# Shaping a minibinder for FAD:protein FMN transferase

The target is FAD:protein FMN transferase from Micromonosporaceae, possibly just one domain of it.

Target sequence: MKQRAYVEQIMGLPVSIHVRGPEPDSAGVRRRVELVFADLRHADAVFSPYRDDSELARWQRQEPVTDPGFPVVLALCDEARARTEGWFDPRELPDPRTGAPRFDPSGLVKGWAVQEASQHLEAVFTI

Starting binder: MKKIVRAYEFPYDSDKPEEQKREIGILFAYLHSKFPGSLWLSIDVDEDGKIIPRIPIVKDEEDEE

Structure prediction before any mutation:
Amino acid sequence: MKQRAYVEQIMGLPVSIHVRGPEPDSAGVRRRVELVFADLRHADAVFSPYRDDSELARWQRQEPVTDPGFPVVLALCDEARARTEGWFDPRELPDPRTGAPRFDPSGLVKGWAVQEASQHLEAVFTI
Amino acid sequence: MKKIVRAYEFPYDSDKPEEQKREIGILFAYLHSKFPGSLWLSIDVDEDGKIIPRIPIVKDEEDEE
């Protein structure tokens, strides 16, 4: 049985993709894996509280945001806070430099983004 | 050294992507609040093309206060 692991550091944690099959190292498989990682890096670019150019940073500065996942994530954060009885709270930690309120959805985004990104691996061995 | 002590698995279902995104997102958010710094993400694809996203929980084999 052939297998290959692909590992990247994304959104502040290790993300791995484990492919078992006939050609786990083929150009086609690698392209699909790169698309998964690119989707996850895009989610980080939208929602990172540590990047000045993220849509989250623009939203906090009251600038326009365009990513269609942004309002979805905002609504899901409200639901997650309620369903976890406040254990997840995206406003729990203030900005460490200023002490001001800060919105950090990253705990939700990590799980939410991986499901959609996994779509790139559908039928990976049928091309 | 870090060791995977448990992993949550989520059978991929392309028929209900929005519900799965919501539930995996909320579970990860909960686990992240309970186990800060201890979560990984993985996606397994087997030889039949079955996709299994996972949330591994890792611990150091011995706490270092």

Every structure and binding effect here is computed, and however plausible, none has been measured.

## The first helix and the pairing strand

Q: What happens with valine in place of the binder's Leu27, isoleucine in place of Ser33 and phenylalanine in place of Leu41? Leu27 has no steady contact, Ser33 hydrogen-bonds to target Trp87, and Leu41, on the strand that pairs with the target, nestles against target Leu13, Val15, Lys110 and Val114.

A: Predicted binding is reduced, so the start remains the working design. Phe41 also reaches target Met11 and Gly111, but Ile33 leaves Trp87 for target Phe88. Crowding or the lost hydrogen bond could be responsible.

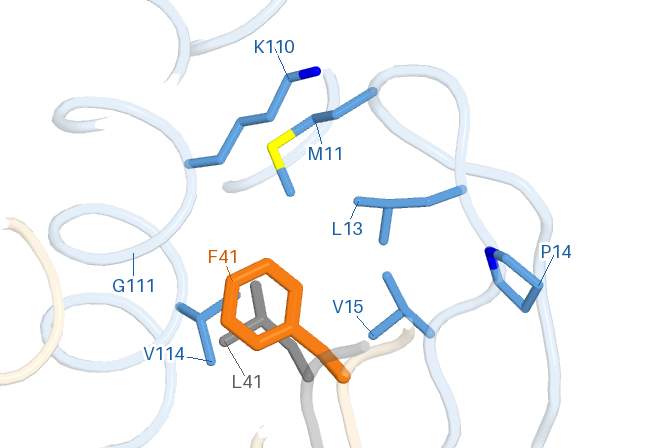
Phenylalanine in place of Leu41 near target Leu13, Val15 and Val114, with the old side chain gray, the new one orange and target residues blue. Here and below, any dashes link polar atoms that lie close in one sampled model; the text follows the consensus of the predictions, so the two can differ.

Q: How about leucine in place of Gln20, phenylalanine in place of Trp40 and lysine in place of Glu47? These hydrogen-bond to target Gln115, rest on target Pro14 and pair backbones with target Arg20, respectively.

A: The trio ranks worse and is dropped. Those partners remain, but Leu20 cannot hydrogen-bond through its side chain, and Lys47 may be repelled by Arg20.

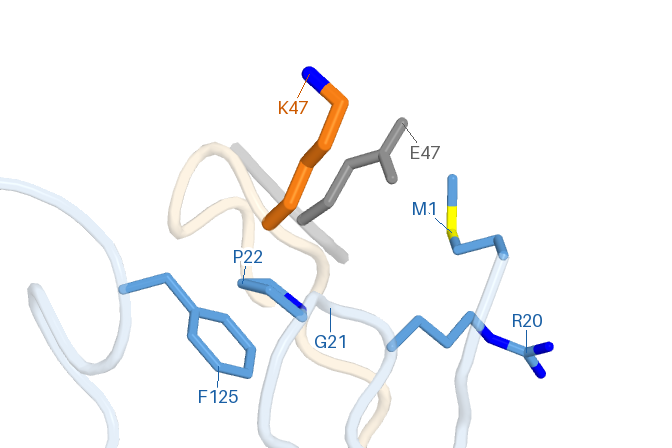
Lysine in place of Glu47, near target Met1, Arg20 and Phe125.

Q: What about alanine in place of Gln20, aspartate in place of Leu39 and histidine in place of Ile51? Gln20 bonds to target Gln115, Leu39 grazes target Leu13, and Ile51 covers target Leu121 and Glu122.

A: Predicted binding is greatly reduced, and the swaps are discarded. His51 hydrogen-bonds to target Gln115 and Ser118 but abandons Leu121, while Ala20 loses its bond. Asp39 remains marginal. Uncovering a hydrophobic patch may contribute.

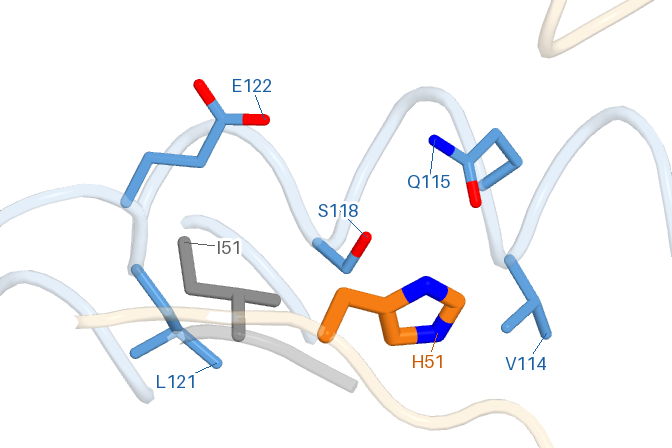
Histidine in place of Ile51, near target Gln115, Ser118 and Leu121.

## Around target Gln115 and Gly111

Q: Does isoleucine in place of Pro53 matter? The proline, in the binder's third strand, only brushes target Gln115 and Ser118.

A: Predicted binding is improved, and this becomes the working design. Ile53 settles against both residues, and binder Asp13 gains a backbone hydrogen bond to Gln115. The larger, strand-friendly side chain probably fills spare room.

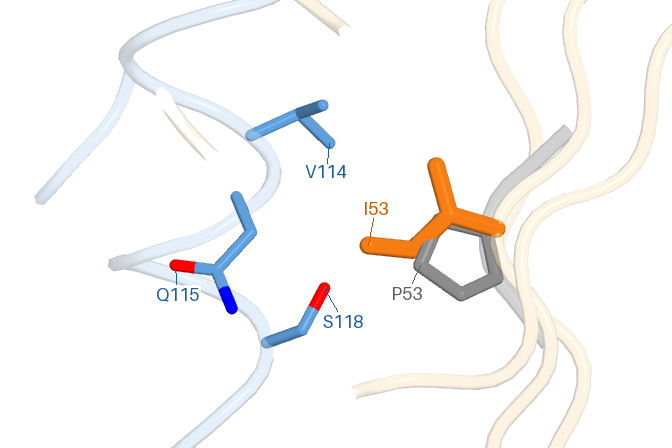
Isoleucine in place of Pro53, near target Val114, Gln115 and Ser118.

Q: And histidine in place of Phe28, which lies against target Leu13, Lys110 and Gly111?

A: The ranking is about unchanged, so Phe28 stays. His28 loses Leu13 but hydrogen-bonds to the backbone of target Gly107, apparently an even trade.

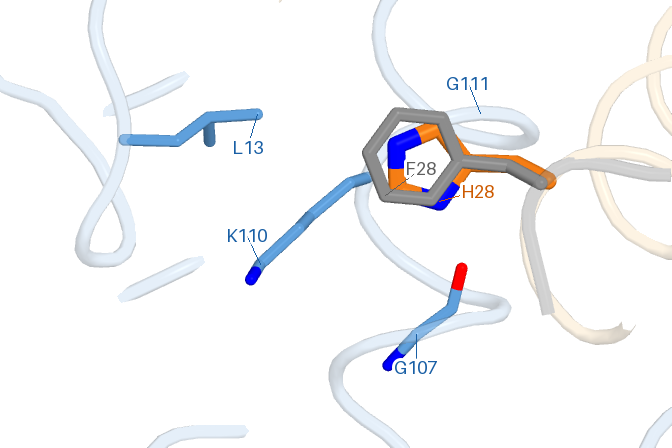
Histidine in place of Phe28, near target Leu13, Gly107, Lys110 and Gly111.

Q: What does alanine in place of Pro17 do? This helix residue skims target Gln115.

A: Predicted binding is essentially unchanged, and the swap is not kept. Ala17 is just as peripheral, which probably explains the indifference.

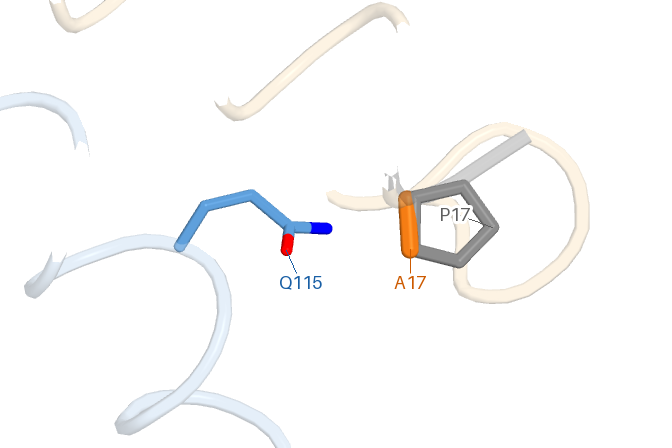
Alanine in place of Pro17, near target Gln115.

## The strand's side chains and the helix's charges

Q: What comes of arginine in place of Ser42, which touches target Ser16?

A: It ranks about level, leaving the working design as it is. Arg42 leans on target His18 instead, while binder Asp44 loses that contact, so the changes may cancel.

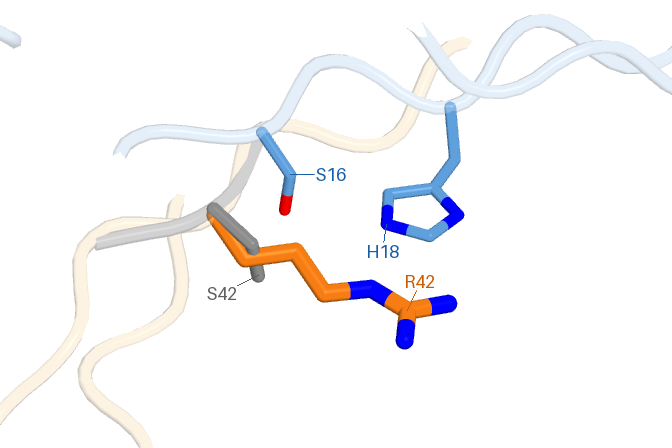
Arginine in place of Ser42, near target Ser16 and His18.

Q: How does tryptophan in place of Lys21 fare? The lysine lies along target Trp112 and Gln115 and forms a salt bridge with target Glu116.

A: The swap is predicted to destabilize the complex and is set aside. Trp21 reaches target Val72 and Leu76 and hydrogen-bonds to Glu116, but its salt bridge is gone, as is the one from binder Glu23 to target Arg83. Extra surface seemingly cannot repay the lost charge pairing.

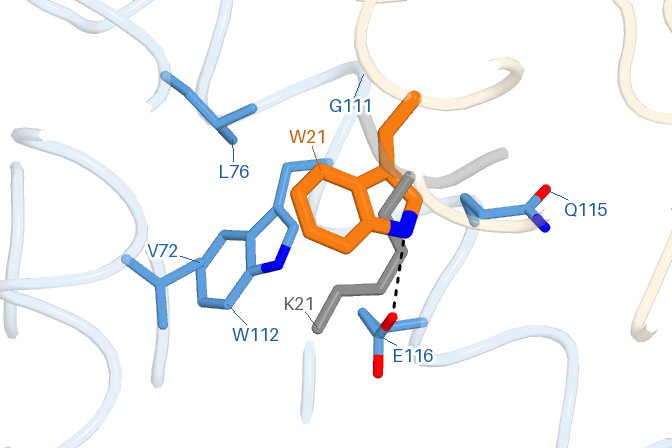
Tryptophan in place of Lys21, near target Leu76, Trp112 and Glu116.

Q: What follows from glutamate in place of His32, alanine in place of Ser33 and arginine in place of Ser42? His32 touches target Gly107, Ser33 bonds to the backbone of target Trp87, and Ser42 meets target Ser16.

A: The combination ranks better, and all three swaps enter the working design. Glu32 forms a salt bridge with target Lys110, Ala33 rests on Trp87, and Arg42 on target His18. Arg42 alone was neutral, so the new charge pair or alanine's preference for helices may explain the gain, though neither is isolated.

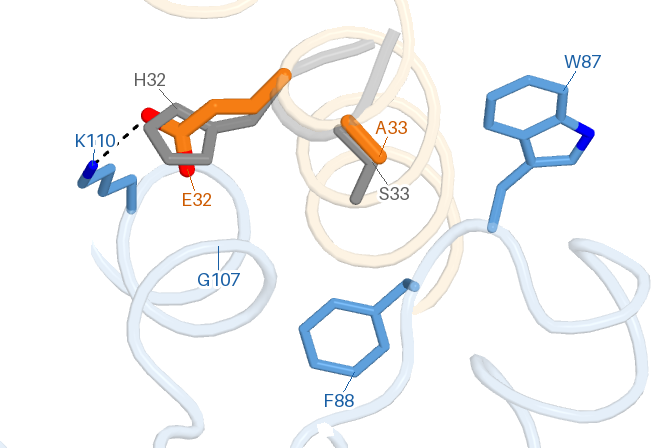
Glutamate in place of His32 and alanine in place of Ser33, near target Trp87 and Lys110.

## The interface rim and the helix face

Q: What if the binder takes alanine in place of Pro17, histidine in place of Phe28 and glutamine in place of Trp40? Pro17 grazes target Gln115, Phe28 meets target Leu13, Lys110 and Gly111, and Trp40 covers target Pro14.

A: Predicted binding holds about steady, and nothing is carried forward. Ala17 stays peripheral, His28 again trades Leu13 for target Gly107, and Gln40 still touches Pro14, suggesting a large ring is unnecessary there.

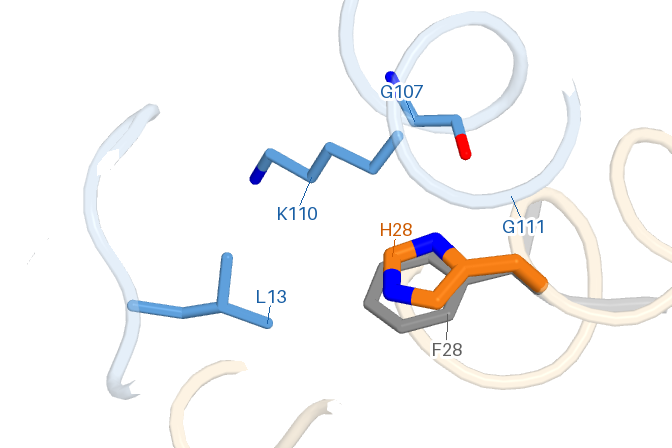
Histidine in place of Phe28, beside target Leu13, Gly107 and Lys110.

Q: How about serine in place of Ile24, isoleucine in place of Val45 and tryptophan in place of Glu47? Ile24 sits on target Gly111 and Gln115, Val45 on target Val19 and Val124, and Glu47 on target Met1 and Phe125.

A: This set ranks worse and is left behind. Ser24 hydrogen-bonds to Gln115 while binder Gln20 stops doing so, Ile45 shifts from Val124 to target Leu121, and Trp47 loses Phe125. Poorer nonpolar packing is a possible cause.

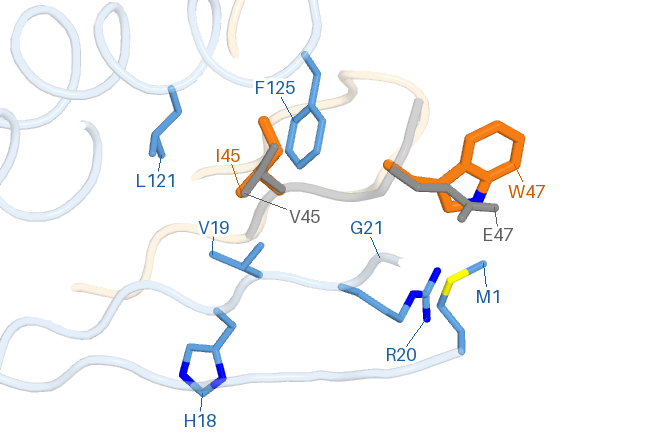
Isoleucine in place of Val45 and tryptophan in place of Glu47, near target Met1, Val19 and Leu121.

Q: What about serine in place of Ala7, a first-strand residue with no lasting target contact?

A: The ranking is essentially unchanged, and Ala7 stays. Ser7 makes no steady contact either, so it likely has little influence.

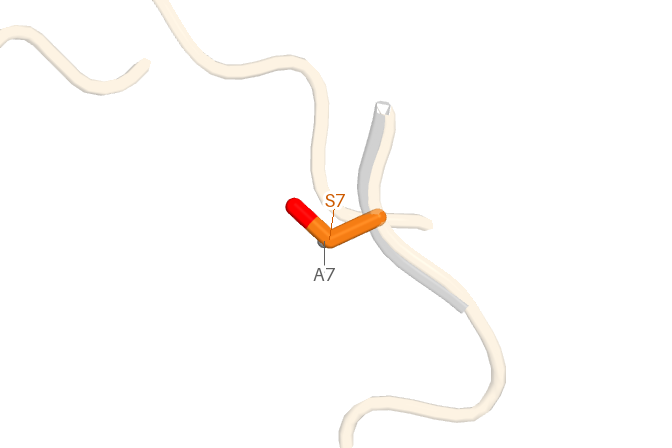
Serine in place of Ala7, with no target residue close enough to draw.

## The helix and strands side by side

Q: What results from leucine in place of Ile26, glutamine in place of Leu41 and threonine in place of Ile51? Ile26 touches target Glu79, Ala80 and Arg83, Leu41 the patch around target Val15, and Ile51 target Leu121 and Glu122.

A: Predicted binding is reduced, so none is kept. Leu26 exchanges Glu79 for target Leu108. Gln41 hydrogen-bonds to the backbone of target Lys110, and Thr51 bonds to Glu122 but releases Leu121. Polar groups may suit these greasy sites poorly.

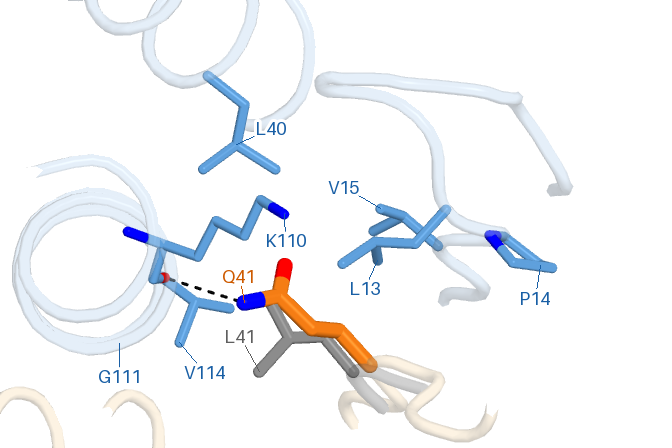
Glutamine in place of Leu41, near target Leu13, Val15, Lys110 and Val114.

Q: And phenylalanine in place of Arg22, proline in place of Glu23 and phenylalanine in place of Leu41? Arg22 and Glu23 form salt bridges with target Glu79 and Arg83, respectively, while Leu41 sits by target Val15.

A: The design ranks far worse and is abandoned. Phe22 lies against Glu79 and Arg83, Pro23 loses steady contact, and Phe41 again reaches target Met11. Both bridges vanish, and proline may distort the helix, though the blame cannot be divided.

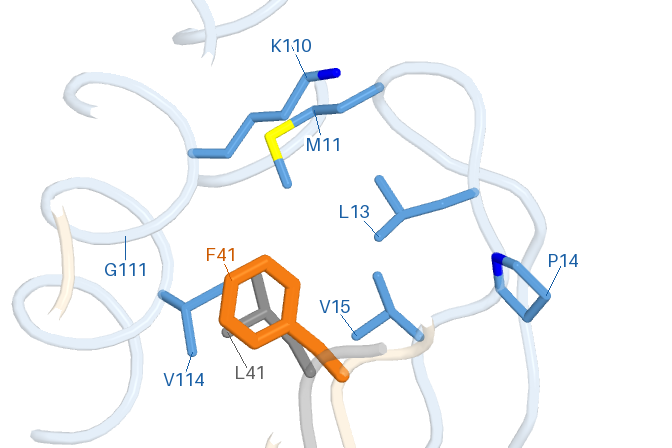
Phenylalanine in place of Leu41, near target Met11, Leu13 and Val15.

Q: What happens with valine in place of Ile26, valine in place of Tyr30 and tyrosine in place of Val45? Ile26 meets target Glu79, Ala80 and Arg83, Tyr30 target Thr84 and Trp87, and Val45 target Val19 and Val124.

A: These swaps are predicted to destabilize the complex and are dropped. Tyr45 hydrogen-bonds to target Arg32 but leaves Val124, Val26 loses Glu79, and Val30 loses Thr84. The valines may be too short, and they favor helices poorly.

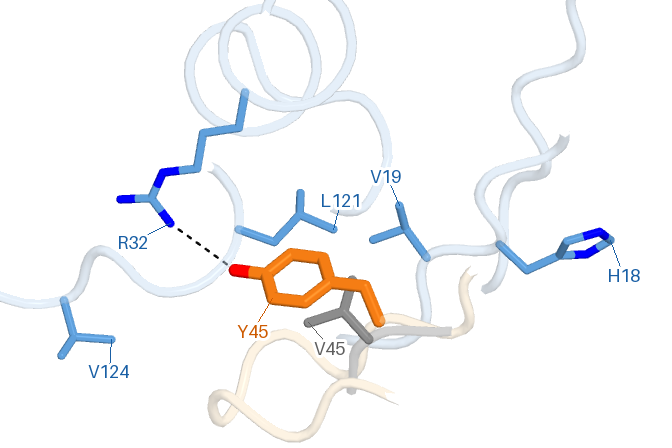
Tyrosine in place of Val45, near target Val19, Arg32 and Leu121.

## Along the helix, from target Gly111 to Trp87

Q: What does threonine in place of Ile24 do against target Gly111 and Gln115, the isoleucine's partners?

A: Predicted binding is reduced, so Ile24 remains. Thr24 keeps both contacts and adds a hydrogen bond to Gln115. As with serine, a smaller polar residue seems a poor substitute for nonpolar bulk.

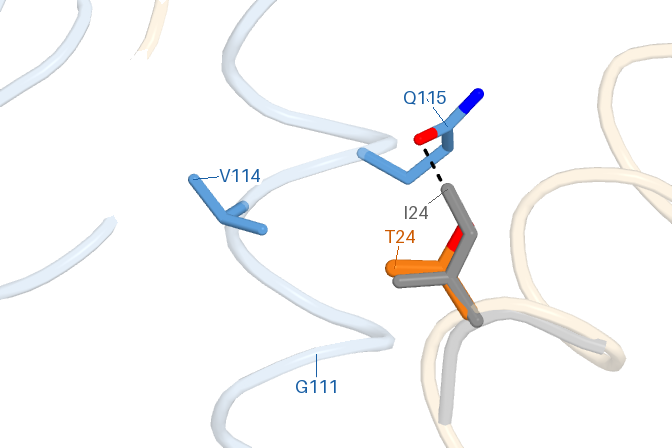
Threonine in place of Ile24, near target Gly111, Val114 and Gln115.

Q: With binder Glu32 now nearby, how does histidine in place of Phe28 fare alone? The phenylalanine still touches target Leu13, Lys110 and Gly111.

A: It ranks about the same and is not adopted. Bonding to target Gly107 again appears to offset losing Leu13.

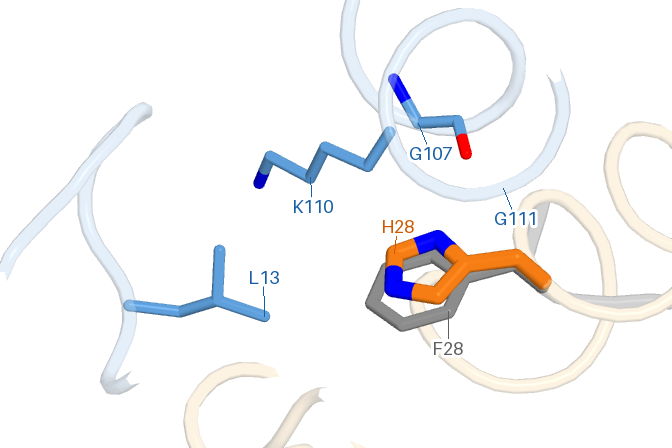
Histidine in place of Phe28, with target Leu13, Gly107 and Gly111.

Q: What about methionine in place of Ala33, isoleucine in place of Arg42 and asparagine in place of Asp44? Ala33 touches target Trp87, Arg42 lies on target His18, and Asp44 grazes His18.

A: The result ranks worse, and the working design stands. Met33 adds target Phe88, and the others keep their contacts. Binder Glu23 loses its bridge to target Arg83, but the local contacts offer no clear explanation.

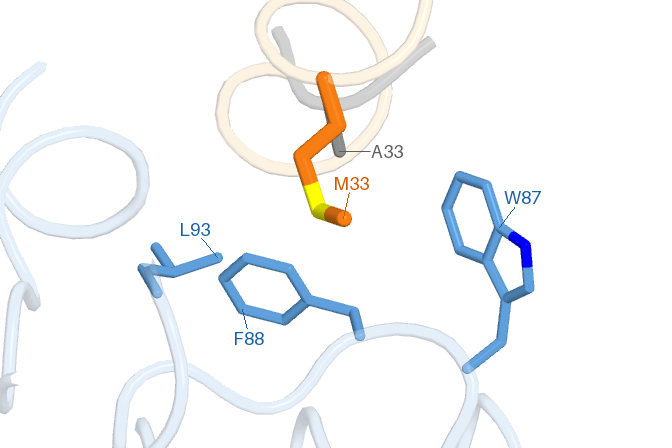
Methionine in place of Ala33, near target Trp87, Phe88 and Leu93.

## The loop by target Glu122 and the hydrophobic patch

Q: What comes of arginine in place of Tyr12, methionine in place of Ile26 and valine in place of Leu41? Tyr12 lies along the target helix and hydrogen-bonds to target Glu122, Ile26 spans target Glu79, Ala80 and Arg83, and Leu41 meets target Leu13, Val15, Lys110 and Val114.

A: Predicted binding is reduced, and the swaps are discarded. Arg12 gains a salt bridge with Glu122, but Met26 keeps only Ala80 and Val41 loses Lys110. Looser packing may outweigh the new charge pair.

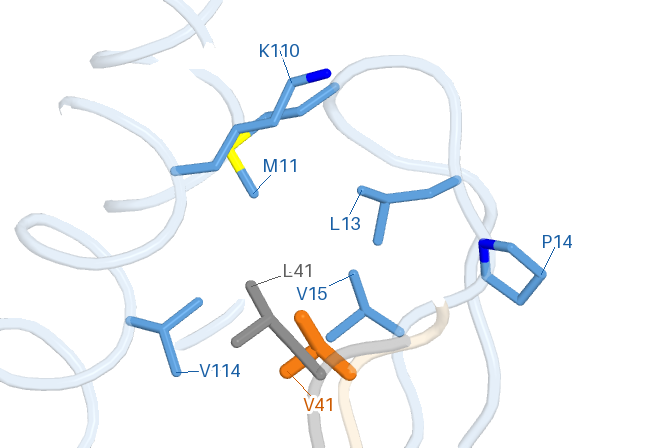
Valine in place of Leu41, near target Leu13, Val15 and Val114.

## What this target wants

The best design comes from step nine and ranks better than the start, with a confidently predicted interface. It carries Glu32, Ala33, Arg42 and Ile53.

Final binder: MKKIVRAYEFPYDSDKPEEQKREIGILFAYLEAKFPGSLWLRIDVDEDGKIIIRIPIVKDEEDEE

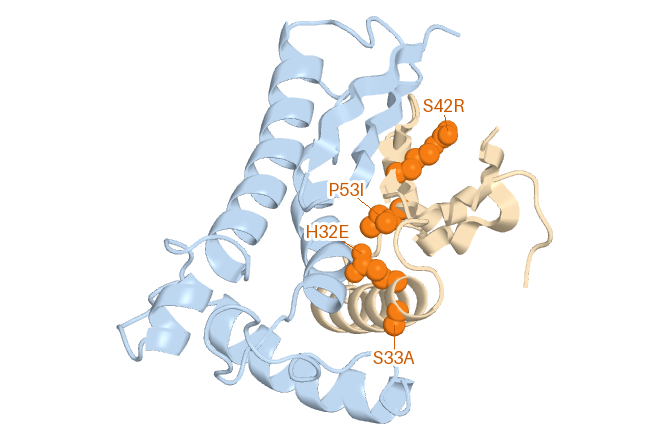
The whole final complex, with the target pale blue, the binder pale orange and side chains that differ from the start as orange spheres.

The predictions favor a binder strand whose Leu41, Ile43, Val45 and Glu47 pair backbones with the target from Pro14 to Arg20, alongside a helix running between target Gln115 and Trp87.

They favor medium nonpolar side chains at binder positions 24 and 53, beside target Gln115, where single swaps support isoleucine. Keeping Ile26, Leu41, Val45 and Ile51 also looks sensible, as does Tyr30 by a small residue at 33, though that evidence comes only from combined swaps.

They also favor complementary charges: binder Lys21, Arg22, Glu23 and Glu32 face target Glu116, Glu79, Arg83 and Lys110, respectively. Binder positions 7, 17, 28, 40 and 42 appear to tolerate some change.

The modelled results argue against trading salt bridges for aromatic bulk, swapping nonpolar packing at position 24 for a hydrogen bond and, less certainly, placing proline within the helix.